# A minibinder against a HipA N-terminal subdomain 1 domain-containing protein

The target was a HipA N-terminal subdomain 1 domain-containing protein from Blastococcus, possibly just one domain of it.

Target sequence: MGLFRKFSYSDGRWSTGGPTAVPFLLLDVHDSGFATVDYRMADASGGRFFLRYEPRFYFDDPDAADPVDAPAEAEGFTRWAREATGAELDPDDVLRLMASPTGAPPQDEVVELTVERMNELAGLPPLEWPTDPHAYAG

Starting minibinder: HETILERRQKLLYIVLKARAPNYLDFLRENGKYSPETEKELEKIMEDFWEEVRKKESLASAIKAYKKYKKKVDEAFERAMARN

Predicted structure:
């Protein structure tokens, strides 16, 4: 019973609507427990990874999501960040942000903290977190 | 401008504050709502903000978050346990 929020980043800004251009990032925060990050570059390449927990460990359900190829997605997000923000990331720093592929306990108490660290690392502007938990329930 | 720590403190407050209306909705759906529980949750959130905004490190702010999350969760559990 925490925050459930969806954001998109495109054209230099965050919004709660869908992306308006490539490159873009989609961020889906689930109950402060984990987040899904979908990234897409202008050449239509992209990928998906999770913050704090992979859903299969969070829900204790092996079918909740496909396993993540963490090294591949870390390299992909590095390329996305260069294209979208000009940030030069070390893929190992991206790996440290990502949810453990083995379900190891996460560093952050709530996933919103992990999102903040991702945004700082990747040169993304800070999010405006809603103060009303029902603001984006529609 | 807001410091990184101030931003983290506000974020922890927002995250915890979001639990109270969700818990109150659940209590209403289960016939367990009371104004006393709502007032108790409001007081817990007021006390949390007063404490967390004074912390000088993220680690201490997280400790405050955990303490007040326990208080919020326990207030919810007591309300659900009433007959």
């Amino acid at each position: 019973m925490g925050l459930f929020r969806k954001f998109s980043y495109s054209d230099g800004r965050w919004s709660t609507g869908g992306p308006t251009a490539v490159p873009f990032l989609l961020l889906d925060v689930h109950d402060s427990g984990f987040a899904t990050v979908d990234y897409r570059m202008a050449d239509a390449s992209g990928g998906r990874f999770f913050l704090r927990y992979e859903p299969r460990f969070y829900f204790d359900d092996p079918d909740a999501a496909d396993p993540v190829d963490a090294p591949a997605e870390a390299e992909g997000f590095t390329r996305w960040a260069r294209e979208a923000t000009g940030a030069e990331l070390d893929p190992d720093d991206v790996l440290r942000l990502m949810a453990s592929p083995t379900g190891a306990p996460p560093q952050d108490e709530v996933v919103e903290l992990t999102v903040e660290r991702m945004n700082e690392l990747a040169g993304l502007p800070p999010l405006e977190w809603p103060t009303d938990p029902h603001a984006y329930a529609g | 401008h807001e410091t990184i720590l101030e931003r983290r403190q506000k974020l922890l407050y927002i995250v915890l504050k979001a639990r109270a209306p969700n818990y109150l909705d659940f209590l209403r759906e289960n016939g367990k709502y009371s104004p006393e529980t709502e007032k108790e949750l409001e007081k817990i959130m007021e006390d949390f903000w007063e404490e967390v905004r004074k912390k000088e490190s993220l680690a201490s702010a997280i400790k405050a978050y955990k303490k007040y999350k326990k208080k919020v969760d326990e207030a919810f559990e007591r309300a659900m346990a009433r007959n």

All structures and binding effects here were computed, and none was measured.

## Helix 1 and the target's E116

The first design combined R7Y, R8A and L11I in binder helix 1, and predicted binding fell sharply against the starting sequence, the initial reference. Both arginines had formed salt bridges with target E116; R8 also paired with target E120, and R7 hydrogen-bonded to the target backbone at L127. Tyrosine and alanine kept none of these bonds, while I11 retained most of leucine's packing. Losing positive charge opposite an acidic patch was a likely cause.

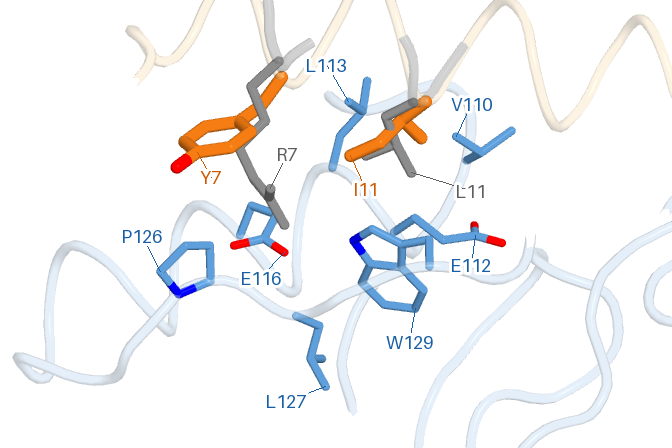
L11I and R7Y near target E112, E116 and W129, with old side chains gray, new ones orange and target residues blue. Each close-up shows one of several predicted models, with close polar atoms joined by dashes; a bond that most other predictions lack is treated as absent in the text.

L12F in helix 1, with L58F and Y65Q in helix 3, proved strongly unfavorable for predicted binding. The leucines had only grazed target L113, whereas Y65 had rested against target E109 and V110. No reliable bound arrangement emerged, so crowding by the phenylalanines and loss of the tyrosine ring both remained possible explanations.

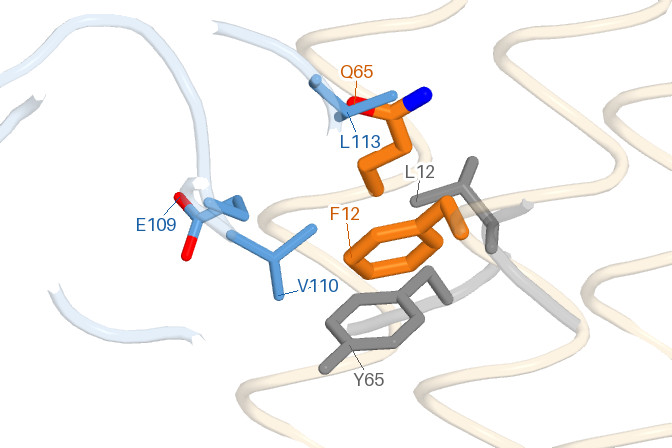
L12F and Y65Q with target E109, V110 and L113.

R7H with L11R amounted to a major downgrade in modelled binding. The binder could not be placed with confidence. L11 had nestled among target E112, L113, E116 and W129, a spot that may suit a compact hydrocarbon better than a long charged chain. Histidine also lacks arginine's reach and dependable charge.

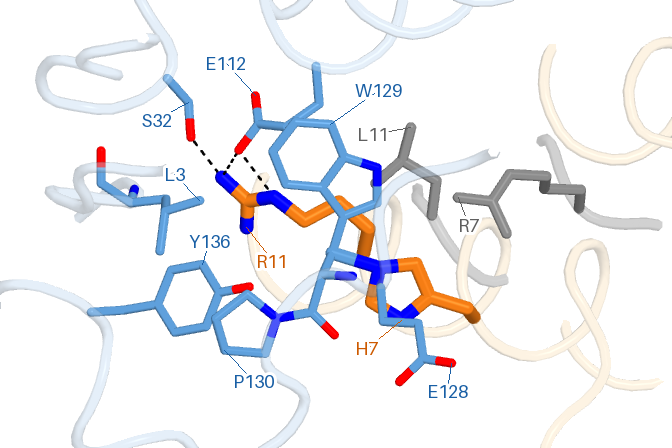
L11R and R7H with target residues including E112, E128 and W129.

The design carrying R8K, L11N and Y65M lost by a wide margin in the predictions, and its position on the target was uncertain. Lysine preserved the charge at binder position 8, but not the broad guanidinium group that had engaged target E116 and E120. Asparagine made position 11 polar, and methionine removed the ring at 65. Any of these could have contributed.

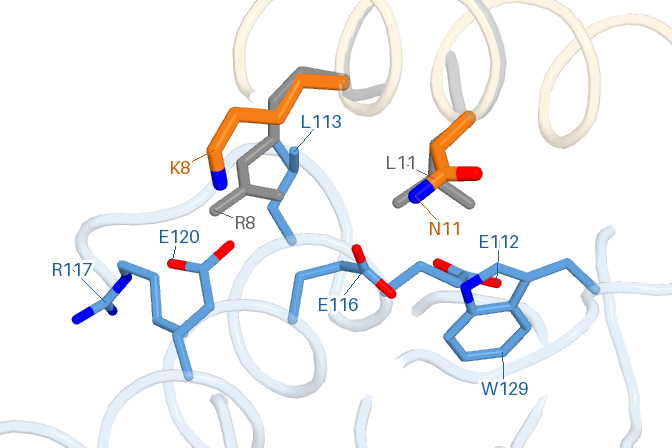
L11N and R8K, laid onto the earlier design's pose, near target E116, E120 and W129.

## Along helix 1 toward the target's M1

For I4H, N22F and K66E, the computed verdict was a heavy loss. Binder H4 gained a hydrogen bond to target E120, but F22, though still against target M1, gave up asparagine's hydrogen bond to target H134. K66E replaced a salt bridge to target E109 with a probably repulsive pair of negative charges. Binder R8 also lost its bridge to target E116.

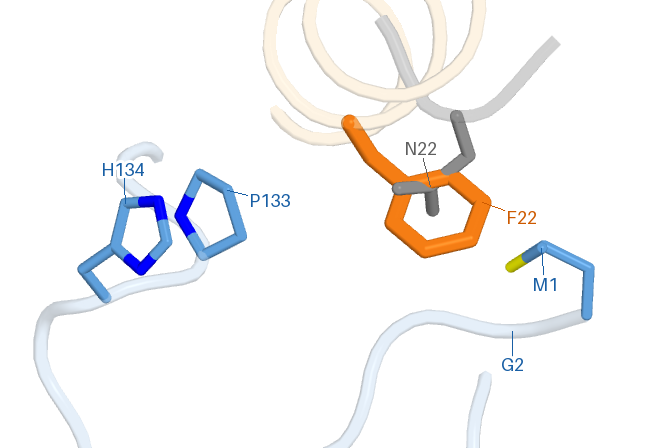
N22F with target M1, G2, P133 and H134.

With R8K, L11R and V15I, predicted affinity was far lower than the reference's. No convincing complex was obtained. Binder V15 had touched target E112, and isoleucine added only a little bulk. Suspicion fell more naturally on the other mutations, both seen in earlier poor designs, though neither was tested alone.

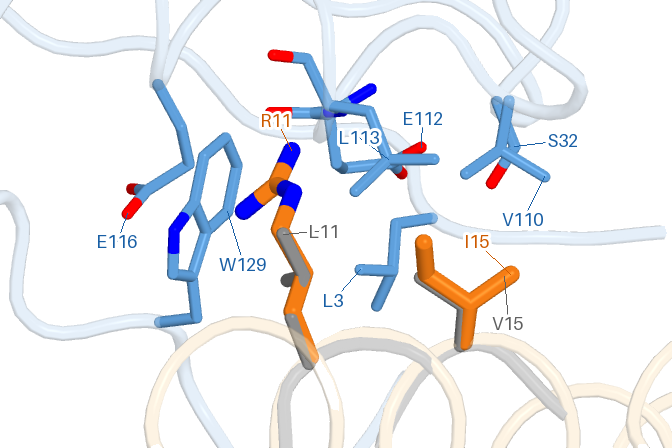
L11R and V15I, laid onto the earlier design's pose, near target V110, E112 and W129.

The effect of R8E, R19S and N22S was a reduction in predicted binding. Binder E8 still touched target L113 but could not pair with the target's glutamates, and the unchanged R7 lost its bonds to target E116 and L127. Charge reversal may therefore have unsettled the neighboring arginine too. S19 no longer reached target M1, and S22 lacked the hydrogen bond to target H134.

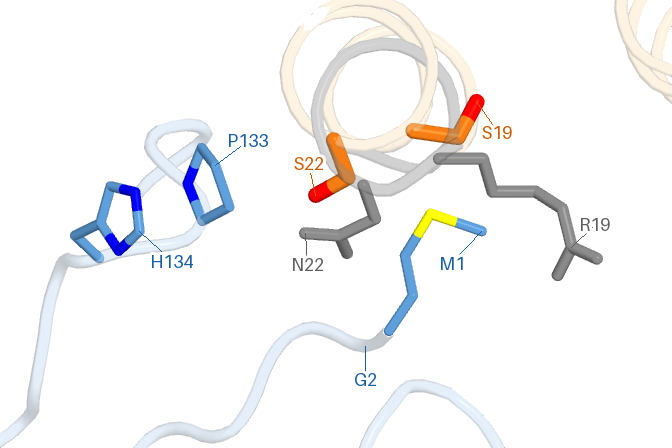
N22S and R19S with target M1, G2, P133 and H134.

## Around target E109 and the binder's other helices

Y13L, R53K and I62V, one in each helix, were favorable for predicted binding, and this design became the reference. Binder positions 13 and 53 made no lasting target contact before or after, and the smaller V62 leaned on target E109 as isoleucine had. Binder L11 actually lost contact with target L113, and D25 lost its hydrogen bond to target H134. The contacts did not explain the gain.

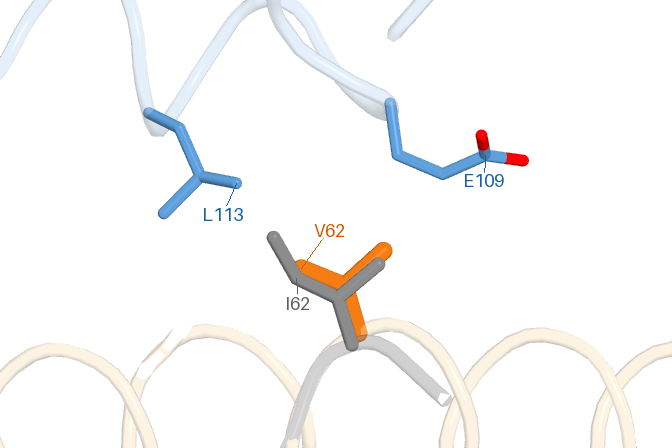
I62V with target E109 and L113.

Adding R19A and M45V to this reference gave a downgrade in modelled binding. Alanine lost the arginine's faint touch on target M1, while binder L11 regained target L113. Position 45, in helix 2, stayed clear of the target. Valine is less comfortable in helices than methionine, so an effect on the binder's fold was conceivable.

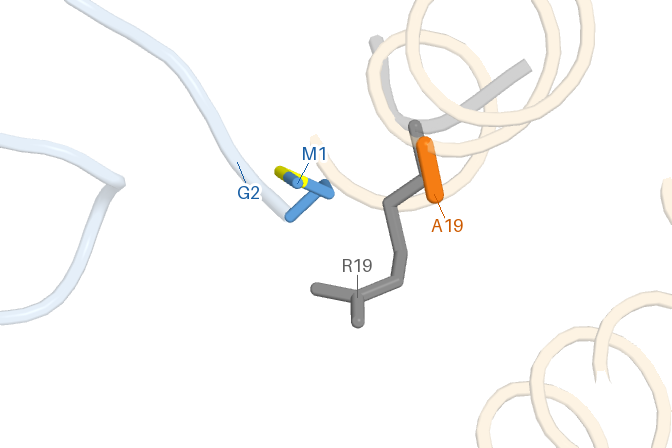
R19A with target M1 and G2.

L58S with K66R came out behind the reference in predicted binding. R66 formed a salt bridge with target E109, which lysine merely touched in this reference. However, S58 lost leucine's slight contact with target L113, and binder I14 and V15 came away from target W129 and V110, respectively. An added salt bridge did not guarantee a better design.

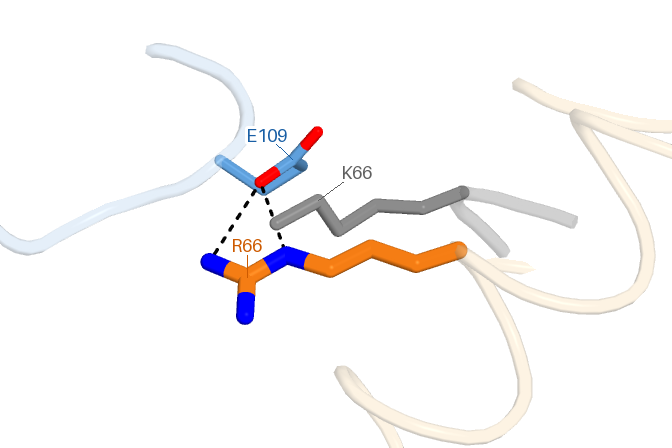
K66R with target E109.

## Helix 1 from target E116 to P133

The computed verdict on R7P with R19E was a severe loss. No dependable binding geometry was found. Proline could not reproduce R7's bonds to target E116 and L127, and it tends to disrupt helices. R19E reversed a charge beside target M1, and its share of the effect was unknown.

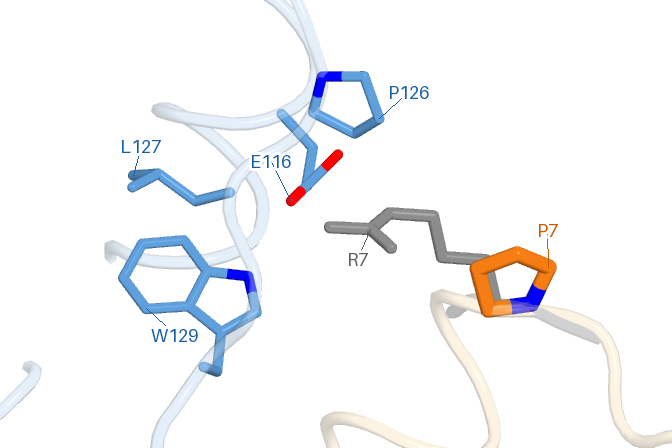
R7P with target E116, P126, L127 and W129.

Predicted affinity was lower with R19L and P21D. Binder L19 made no persistent contact, and D21 sat against target P133 as proline had, placing a charge beside a nonpolar ring. Binder D25 recovered its hydrogen bond to target H134, but I14 and V15 again lost target W129 and V110. That lost packing may have outweighed the bond.

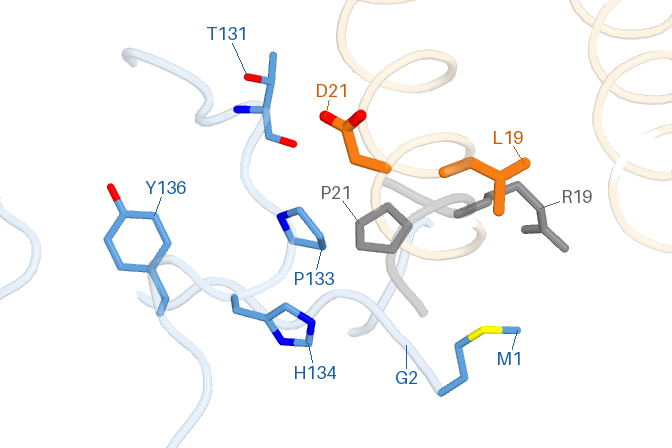
P21D and R19L near target M1, P133 and H134.

R19A with P21V improved predicted binding, and both were carried forward in the new reference. A19 now rested on target M1, V21 reached target H134 as well as P133, and binder D25 again hydrogen-bonded to H134. Valine plausibly offered a better nonpolar surface while restoring the backbone NH that proline lacks. R19A had earlier appeared in a weaker design, so its value was uncertain or depended on context.

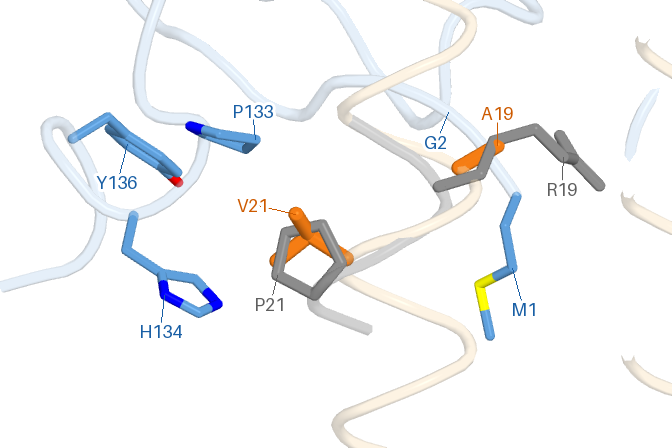
P21V and R19A near target M1, P133 and H134.

## The outer surface, helix 3 and the middle of helix 1

K39R in helix 2, with V72A and E77D in helix 3, was about neutral for predicted binding, and the reference was kept. None of these positions engaged the target in either form. The mutations were chemically mild, which probably helped the binder tolerate them.

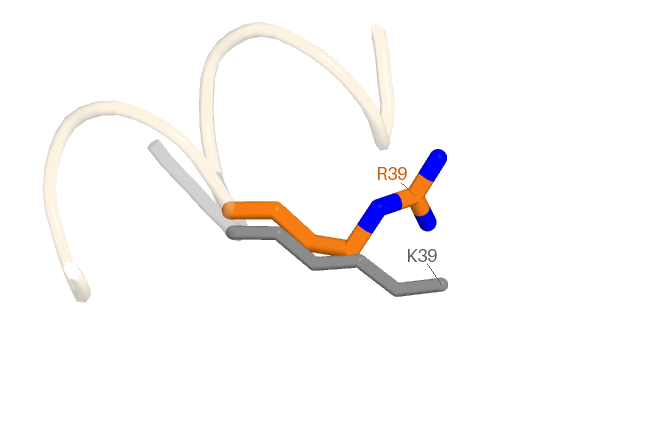
K39R, with no target residue close enough to be drawn.

L11F, Y65M and K69E made for a steep downgrade in the model, with no trustworthy placement of the binder. Phenylalanine kept position 11 hydrophobic but may have been too bulky between target E112, E116 and W129. Y65M again removed the ring beside target E109 and V110, and K69E reversed a charge that had just skimmed target M1.

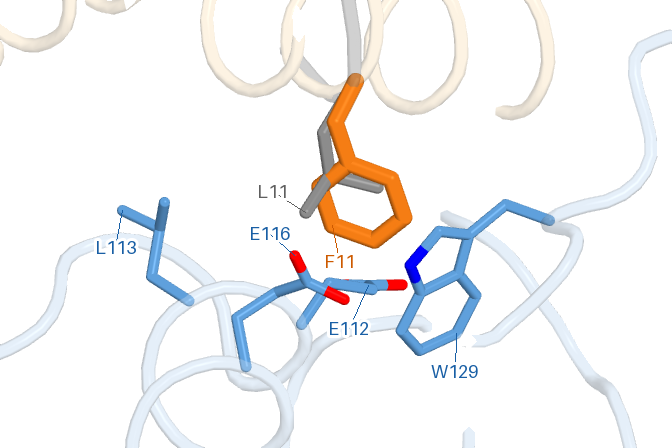
L11F, laid onto the earlier design's pose, with target E112, L113, E116 and W129.

I4F, R8T and K66P finished far behind the reference in predicted binding. Binder F4, like isoleucine, hardly met target E120. T8 lost both salt bridges, and R7 lost its own to target E116, echoing the R8E design. P66 still touched target E109 but may have strained helix 3. New packing of binder F26 on target M1 and V62 on target L113 apparently did not compensate.

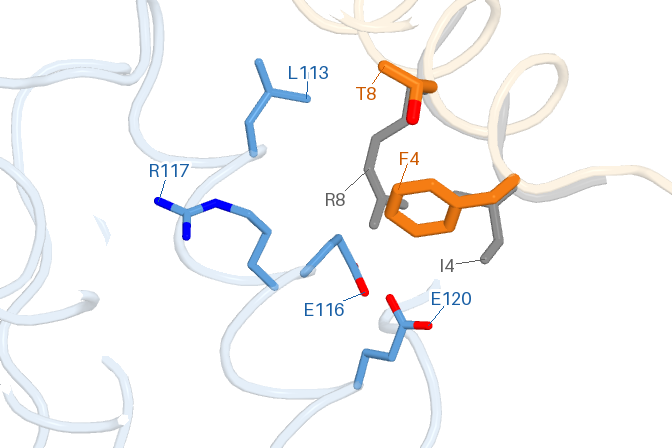
R8T and I4F with target L113, E116, R117 and E120.

For A18V with K69R, the computed verdict was a large loss. Binder V18 touched the same target residues as alanine, L3 and P133, while R69 lost lysine's marginal contact with target M1. Binder A19 also left M1, and R7 no longer packed against target E116. The branched valine may have wedged helix 1 outward, although these modest changes did not fully explain the drop.

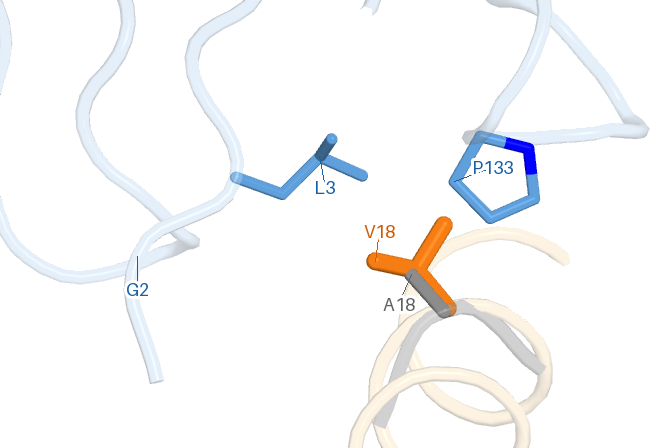
A18V with target G2, L3 and P133.

With R7V, L11G and A19Q, predicted affinity was much lower, and the bound arrangement was unresolved. Valine could not supply R7's bonds to target E116 and L127. Glycine removed the side chain that had lain against target W129 and probably loosened the helix, while glutamine added polar bulk beside target M1.

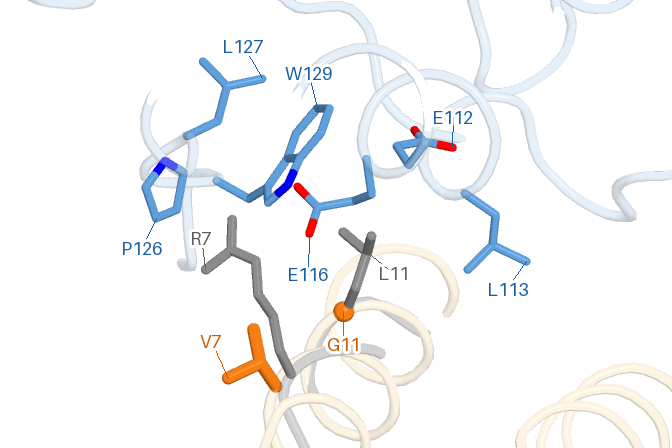
R7V and L11G, laid onto the earlier design's pose, near target E116, L127 and W129.

## The interface as a whole

The best design carried Y13L, R19A, P21V, R53K and I62V. It was predicted to bind far better than the start, with a confidently modelled interface.

Final sequence: HETILERRQKLLLIVLKAAAVNYLDFLRENGKYSPETEKELEKIMEDFWEEVKKKESLASAVKAYKKYKKKVDEAFERAMARN

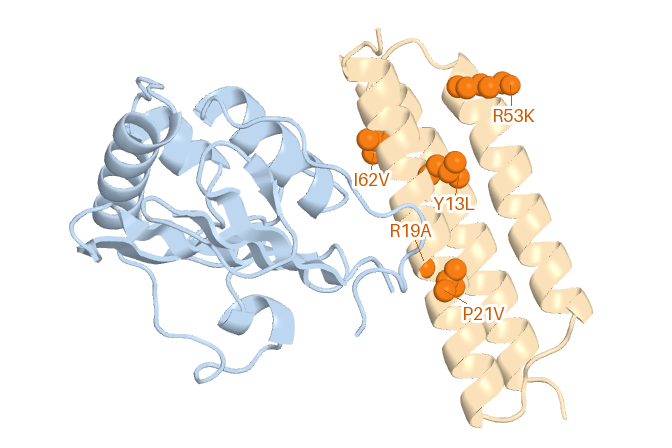
The final complex, with the target pale blue, the binder pale orange and side chains that differ from the start as orange spheres.

Because mutations always came in groups, the preferences at single positions were inferences. The predictions favored a binder anchored through helix 1, with arginines at 7 and 8 facing target E116 and E120 and leucine at 11 against target W129. Every design that altered any of these three fared worse.

Further along, they favored compact nonpolar side chains: I14 and V15 against target W129 and V110, A18 against target L3 and P133, and A19 with V21 beside target M1, P133 and H134. Polar N22 and D25 supplied hydrogen bonds to the target's G2 backbone and H134. On helix 3, V62, aromatic Y65 and positively charged K66 covered target E109.

The predictions disfavored designs with acidic residues facing the target's glutamates, proline at 7 or 66, extra bulk at 18, or a change of size, shape or polarity at 11.